# Minibinder variants against a Myroides heavy-metal-associated domain-containing protein

The target is a heavy-metal-associated domain-containing protein from Myroides.

Target sequence: MSHDILKVSGNCEMCKSRIEKAAKSIKGVYSANWDVKAKVIHLDFDSKTTSKSNISKAIAKVGHDTELDKASKAAYDNLPSCCLYDR

Starting minibinder: SLVERFKRKLEEGMEEMEPEVMEELEEFLEEHNGDPTEDDIRAFVYAMYDALFKSFRNQLEDEEDKKEFRHAHQELMEKKIEEVKEIAKNQ

Folding the sequences together gives this model.
């Protein structure tokens, strides 16, 4: 089991569910907890099954930039207004 | 500026929506037994005006203008959130 931290852009608590759900959708992720104040997600995952990089791509795919991957313009623009962050 | 003009249009649209928003607010307060959390209120306010905001944001092409407009929208949402908090407190 690997534990890691990834910076993830988001605006408030209303982004938390989306970010965590995207991370948890990746096979091998056991837990994901996004801290709204620190703008980081705490991840527990099986490093033989997945990686921080794969998890990062999944988060970016739903509209949230990470320190490793940028969300597409379309994905970002489709976020609810409360979730649009400065990028 | 274009963003200031869009902010005024957003404010006008919010005023036009006031009767409908107040009806929805009454139902929202009943669902929360008159004691919604701040997070509940925030979600309610942003949800009520999301389509209106998007309708104007979609007309902007410049990314800096979109960013400025989003900040103006956030200011209006925070003001509305405080208004709703006051209404809920007077239950």
């Amino acid at each position: 089991m690997s534990h890691d931290i990834l910076k993830v852009s988001g605006n408030c608590e209303m982004c938390k569910s989306r970010i965590e759900k995207a991370a948890k959708s990746i096979k091998g992720v056991y837990s994901a907890n996004w801290d709204v104040k620190a703008k980081v997600i705490h991840l527990d995952f099986d490093s033989k099954t997945t990686s921080k990089s794969n998890i990062s791509k999944a988060i970016a795919k739903v509209g949230h930039d990470t320190e490793l991957d940028k969300a597409s313009k379309a994905a970002y623009d489709n976020l609810p207004s409360c979730c649009l962050y400065d990028r | 500026s274009l963003v200031e003009r869009f902010k005024r249009k957003l404010e006008e649209g919010m005023e036009e929506m006031e009767p409908e928003v107040m009806e929805e607010l009454e139902e929202f307060l009943e669902e929360h037994n008159g004691d919604p959390t701040e997070d509940d209120i925030r979600a309610f306010v942003y949800a009520m005006y999301d389509a209106l905001f998007k309708s104007f944001r979609n007309q902007l092409e410049d990314e800096e203008d979109k960013k400025e407009f989003r900040h103006a929208h956030q200011e209006l949402m925070e003001k509305k959130i405080e208004e709703v908090k006051e209404i809920a407190k007077n239950q």

All structures and effects described here come from computation, not from experiment.

## Variant 1

With p.Ala43Val + p.Phe53Lys + p.Arg57Gln, predicted binding is sharply reduced, and no reliable complex emerges. In the starting binder, Phe53 rests against the target's Ser81 and Leu84, while Arg57 touches Leu84 and forms a salt bridge with Asp77. Placing a charge beside that leucine and removing the bridge could both be costly.

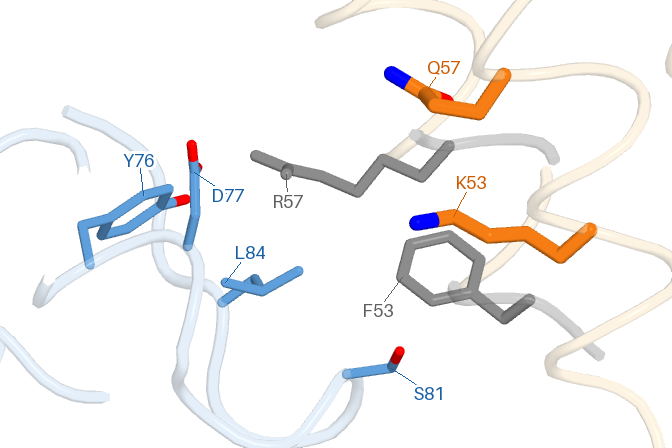
The binder's p.Phe53Lys and p.Arg57Gln near target Asp77, Ser81 and Leu84, with old side chains gray, new ones orange and target residues blue. Throughout, dashed lines are the polar contacts of just the one model drawn; the description keeps to bonds found in a majority of the models.

## Variant 2

Predicted binding is greatly reduced by p.Phe56Tyr + p.Arg57Lys + p.Arg70His. The binder's Arg70 ordinarily lies against target Leu84 and Tyr85, hydrogen-bonds to the Leu84 backbone and pairs with Asp86. Histidine is shorter and mostly neutral, but without a dependable model its effect cannot be separated from the others.

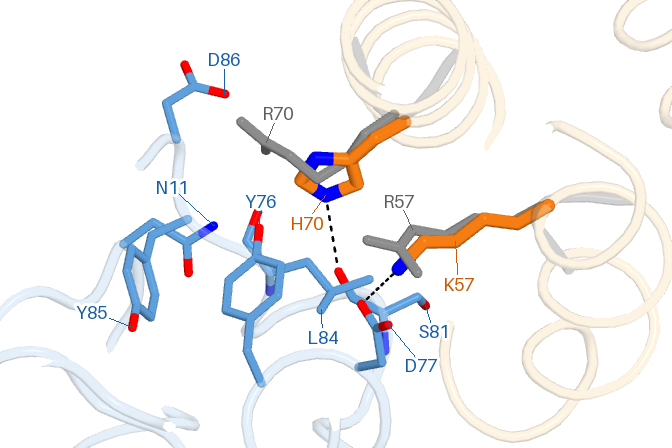
Binder p.Arg70His and p.Arg57Lys beside target Asp77, Leu84, Tyr85 and Asp86.

## Variant 3

The combination p.Phe53Ala + p.Lys67Asp + p.Arg70Val leaves predicted binding much reduced and the binder's placement uncertain. It removes the ring covering the target's Leu84 and takes two positive charges away from Asp86, replacing one with a potentially repulsive acid. The starting design remains the incumbent, the best so far.

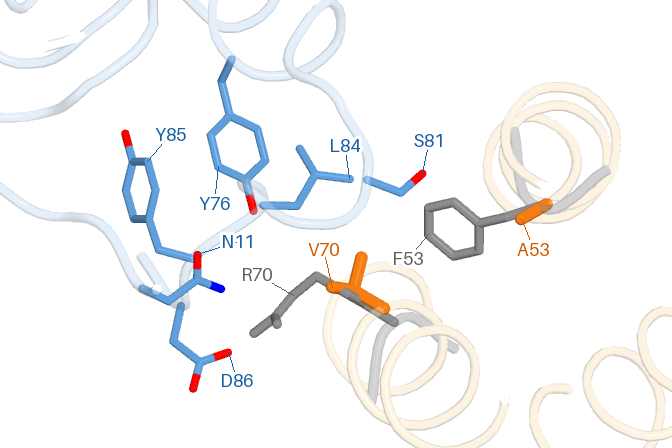
Binder p.Arg70Val and p.Phe53Ala near target Ser81, Leu84 and Asp86.

## Variant 4

With p.Ala47Glu + p.Asp50Glu + p.Arg70Val, predicted binding is improved, making this the incumbent. The binder's Glu50 keeps the aspartate's hydrogen bonds to target Ser81, and its extra carbon brings it against Pro80 and Ser81. Val70 retains only the packing on Leu84, while Glu47 makes no lasting contact. Binder His73 and Gln74 gain hydrogen bonds to Ser81, though Lys54, Arg57 and Lys67 each lose a contact. Evidently Arg70 is dispensable in this setting.

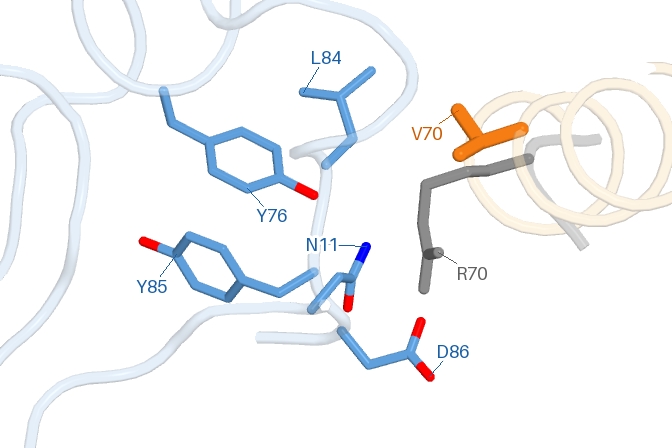
Binder p.Arg70Val beside target Leu84, Tyr85 and Asp86.

## Variant 5

Introducing p.Arg42Gln + p.Glu50Ile + p.Glu63Asp gives steeply reduced predicted binding and no trustworthy complex. An isoleucine side chain cannot accept the hydrogen bonds that binder Glu50 takes from target Ser81, a plausible cause. The binder's contacts from Arg42 to Met14 and from Glu63 to Lys73 may also suffer.

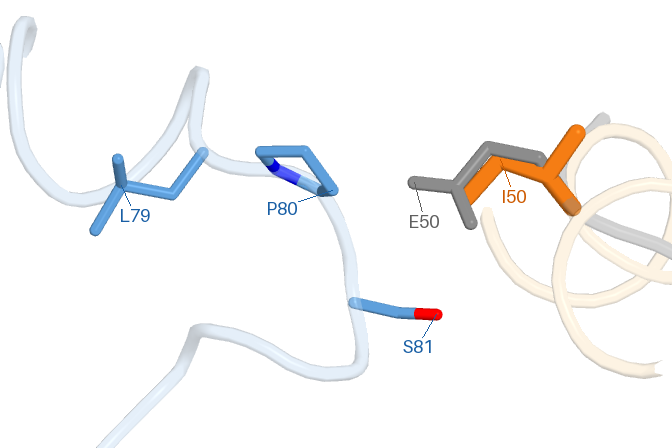
Binder p.Glu50Ile next to target Pro80 and Ser81.

## Variant 6

For p.Glu50Gln + p.Val70Ala, predicted binding is heavily reduced, with no settled placement. Glutamine matches the length of binder Glu50 but swaps one acceptor oxygen for a donor group, which may suit target Ser81 poorly. Alanine also offers Leu84 less surface than valine does.

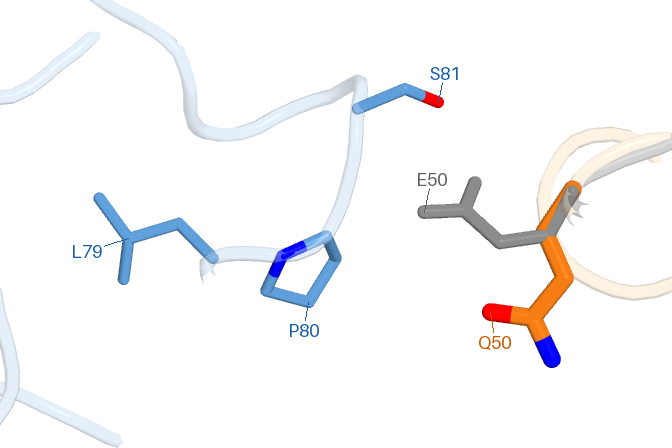
Binder p.Glu50Gln near target Pro80 and Ser81, overlaid on the incumbent's pose.

## Variant 7

Predicted binding is severely reduced with p.Ala43Lys + p.Phe53His + p.Arg57Asp. The modelled complex is unreliable, but the chemistry suggests two problems: histidine is a more polar partner for target Leu84, and binder Asp57 would face Asp77 with a like charge where there had been a salt bridge.

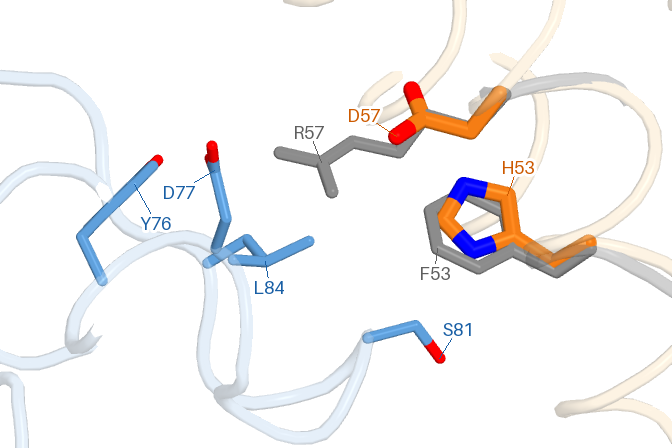
Binder p.Phe53His and p.Arg57Asp near target Asp77, Ser81 and Leu84, overlaid on the incumbent's pose.

## Variant 8

The pair p.Arg57Tyr + p.Gln74Arg yields improved predicted binding and becomes the incumbent. The binder's Tyr57 trades the salt bridge with target Asp77 for a hydrogen bond and packs against both Asp77 and Leu84. A hydroxyl-tipped ring seems well suited to this half-polar, half-greasy patch.

Binder Lys66 now bridges to Asp77, and Lys54 bonds to the backbone of Asp77 and Leu79. Arg74 gives up the glutamine's bond to Ser81 and only grazes the target, while binder Tyr46 loses its Ser81 contact.

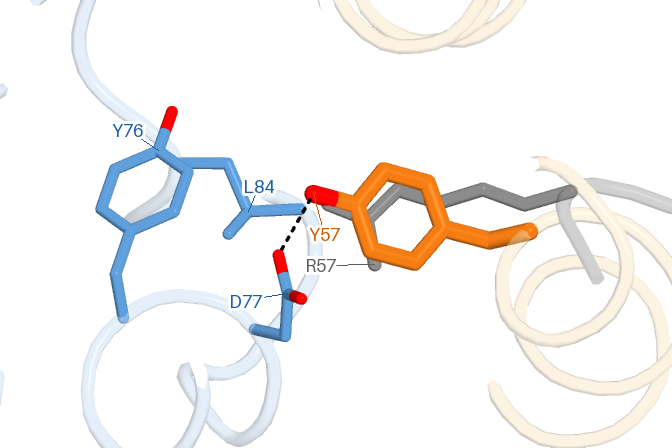
Binder p.Arg57Tyr beside target Tyr76, Asp77 and Leu84.

## Variant 9

With p.Phe53Val + p.Glu63Arg + p.Lys66Glu, predicted binding is strongly reduced. The binder shifts, its Val53 no longer reaches target Leu84, and its His73 lets go of Ser81. The charge reversals look mixed: binder Arg63 bonds to the Arg87 backbone but sits near that residue's positive charge, and Glu66 pairs with Lys73 but crowds negative Asp77.

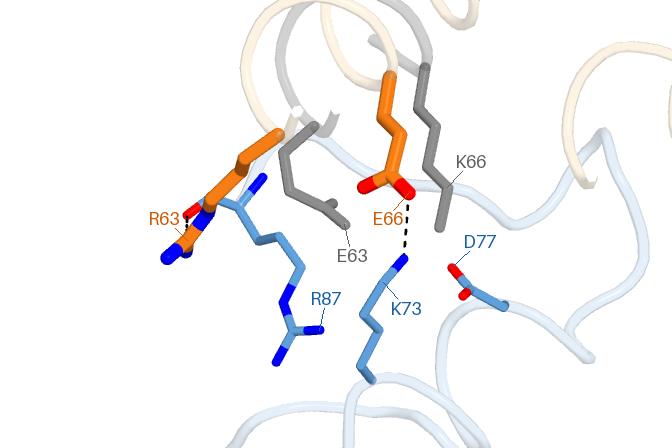
Binder p.Glu63Arg and p.Lys66Glu among target Lys73, Asp77 and Arg87.

## Variant 10

Predicted binding is drastically reduced by p.Phe53Lys + p.Lys66Arg + p.Lys67Leu, and no credible complex forms. Binder position 66 stays positive, and Lys67 only brushes target Asp86 in the incumbent. That leaves the loss of the Phe53 ring from Ser81 and Leu84 as the leading suspect.

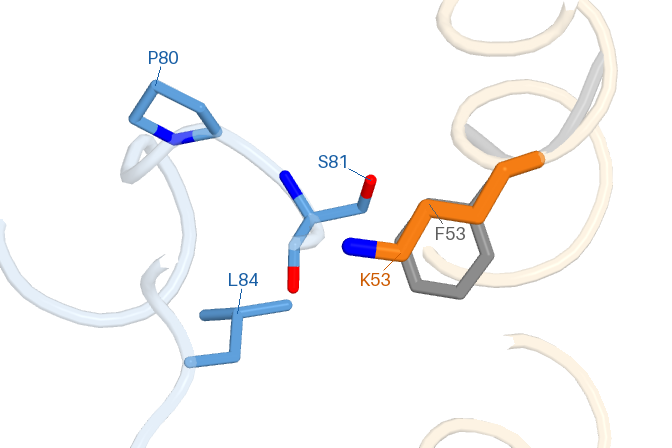
Binder p.Phe53Lys near target Pro80, Ser81 and Leu84, overlaid on the incumbent's pose.

## Variant 11

The set p.Tyr46Gln + p.Tyr57Met + p.His73Thr results in far reduced predicted binding, without a dependable placement. It strips three rings from the binder: Tyr46 against target Cys82, Tyr57 against Asp77 and Leu84, and His73 bonded to Ser81. Methionine could still pack, but cannot replace the hydroxyl.

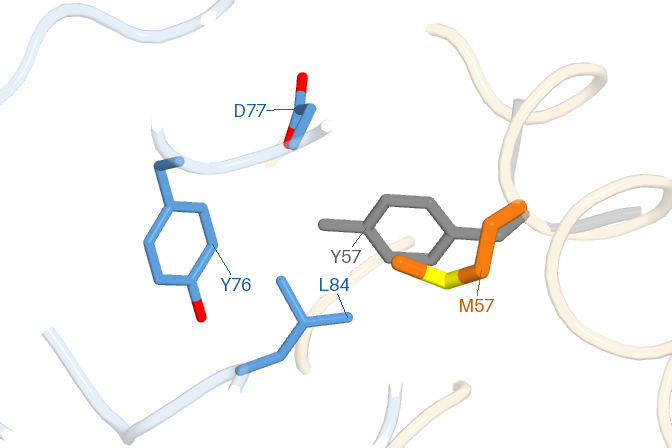
Binder p.Tyr57Met near target Asp77 and Leu84, overlaid on the incumbent's pose.

## Variant 12

With p.Lys54Met + p.Tyr57Gly + p.Lys67Arg, predicted binding is sharply reduced and the arrangement is unresolved. Methionine lacks the amine that binder Lys54 offers the backbone of target Asp77 and Leu79. Glycine removes the neighbouring tyrosine's side chain entirely and may also loosen the binder's second helix.

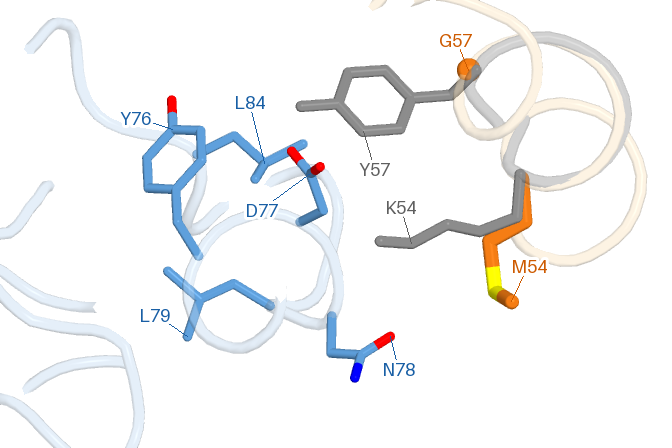
Binder p.Lys54Met and p.Tyr57Gly near target Asp77, Leu79 and Leu84, overlaid on the incumbent's pose.

## Variant 13

Predicted binding is essentially unchanged by p.Glu63Asp + p.Val70Phe + p.Arg74Gln. The binder's Asp63 preserves the salt bridge to target Lys73, Phe70 covers Tyr85 as well as Leu84, and Gln74 bonds to the backbone of Ser81 and Leu84. The contacts do not explain why these additions bring no net gain. Variant 8 stays the incumbent.

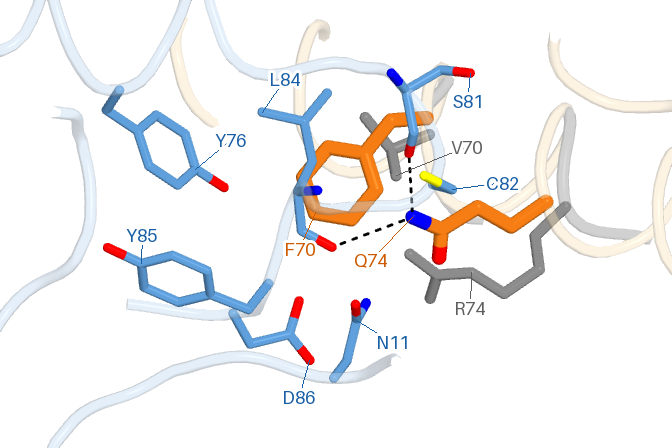
Binder p.Arg74Gln and p.Val70Phe near target Ser81, Leu84 and Tyr85.

## Variant 14

Combining p.Leu29Phe + p.Ala43Arg + p.Glu63Tyr leaves predicted binding improved, and this variant takes over as incumbent. The binder's Tyr63 abandons the salt bridge with target Lys73, instead lying against Tyr76 and Arg87 and bonding to the Arg87 backbone. Binder Arg43 reaches Met14, which alanine was not holding, and Lys67 settles against Asp86. Phe29 has no persistent target contact. Broader packing may outweigh the lost ion pair, though no substitution is tested alone.

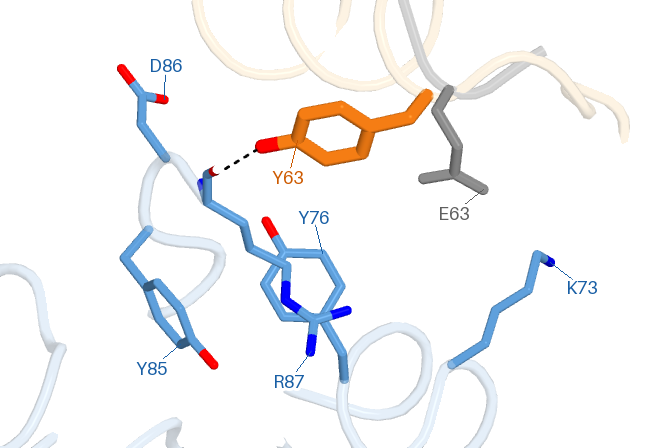
Binder p.Glu63Tyr among target Lys73, Tyr76 and Arg87.

## Variant 15

With p.Phe29Leu + p.Glu50Asp + p.Tyr63Asp, predicted binding is reduced. The binder's Asp50 still hydrogen-bonds to target Ser81 but loses the packing on Pro80 and Ser81. Asp63 recovers the Lys73 bridge at the expense of the contacts with Tyr76 and Arg87. Both changes suggest that polar pairing does less here without accompanying packing.

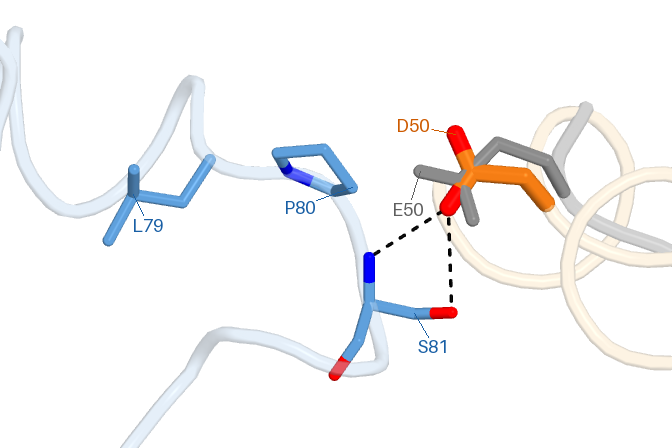
Binder p.Glu50Asp next to target Pro80 and Ser81.

## Variant 16

The substitutions p.Lys67His + p.Val70Lys + p.His71Arg give reduced predicted binding. Binder Lys70 gains a salt bridge to target Asp86 and a hydrogen bond to Tyr76, but leaves Leu84. Arg71 loses the histidine's hydrogen bond and packing on Asp86, and His67 scarcely reaches that residue. Binder Tyr63 also loses its Tyr76 contact and Arg87 bond, and Tyr46 slips off Met14. The new polar contacts apparently do not cover these losses.

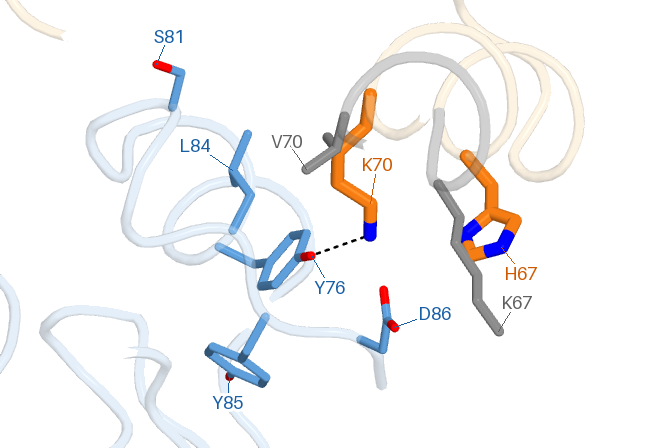
Binder p.Val70Lys and p.Lys67His near target Tyr76, Leu84 and Asp86.

## Variant 17

Predicted binding is greatly reduced with p.Arg42His + p.Tyr57Lys + p.Lys67Leu, which produces no convincing complex. Binder Lys57 could in principle pair with target Asp77, but lacks the tyrosine's broad face for Leu84. Leu67 also puts a hydrophobic group beside charged Asp86, so the cause is uncertain.

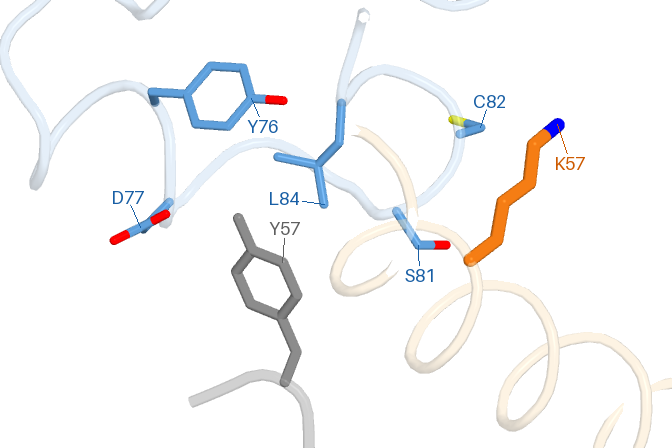
Binder p.Tyr57Lys near target Asp77 and Leu84, overlaid on the incumbent's pose.

## Variant 18

For p.Glu50Asp + p.Tyr63Glu + p.His73Tyr, predicted binding is reduced. Binder Asp50 again keeps its hydrogen bonds but loses its packing. Glu63 leaves target Tyr76 and Arg87 to pair with Lys73, close to the like charge of Asp77. Binder Tyr73 keeps a bond to Ser81 and adds packing there, so positions 50 and 63 are the likelier causes.

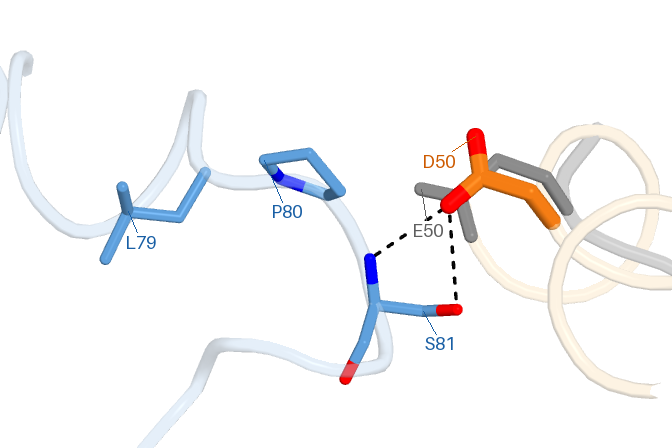
Binder p.Glu50Asp beside target Leu79, Pro80 and Ser81.

## The resulting design

Variant 14 is the best overall, with a confidently modelled interface and predicted binding much improved over the start. It carries the substitutions of variants 4, 8 and 14.

Final sequence: SLVERFKRKLEEGMEEMEPEVMEELEEFFEEHNGDPTEDDIRRFVYEMYEALFKSFYNQLEDYEDKKEFVHAHRELMEKKIEEVKEIAKNQ

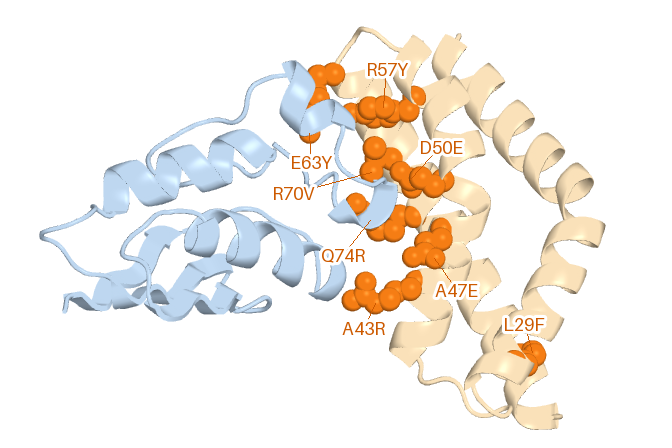
The final complex, with the target pale blue, the binder pale orange and side chains that differ from the start shown as orange spheres.

## What this target wants

The predictions favor a binder whose second and third helices cover the target from Tyr76 to Arg87, centred on Ser81 and Leu84. Because substitutions always came in groups, each positional preference is an inference.

At Ser81, the favored binder residue is Glu50, which accepts hydrogen bonds and is long enough to pack on Pro80, supported by a hydrogen bond from His73. Leu84 is best surrounded by Phe53, Tyr57 and a hydrophobic residue at 70, either valine or apparently phenylalanine. Every variant replacing Phe53 fares far worse.

Around that centre, the models favor tyrosines at binder positions 57 and 63, which combine packing with hydrogen bonds, over the original salt bridges. Binder Lys54 and Lys66 attend to the Asp77 region, Lys67 and His71 meet Asp86, and Arg74 bonds to the Leu84 backbone in the final model. Arg43 and Tyr46 cover Met14, with Tyr46 also touching Cys82.

The predictions argue against shortening or neutralizing binder Glu50, removing the rings at 53, 57 or 63, placing acids near target Asp77, and giving up packing on Leu84 to gain an ion pair.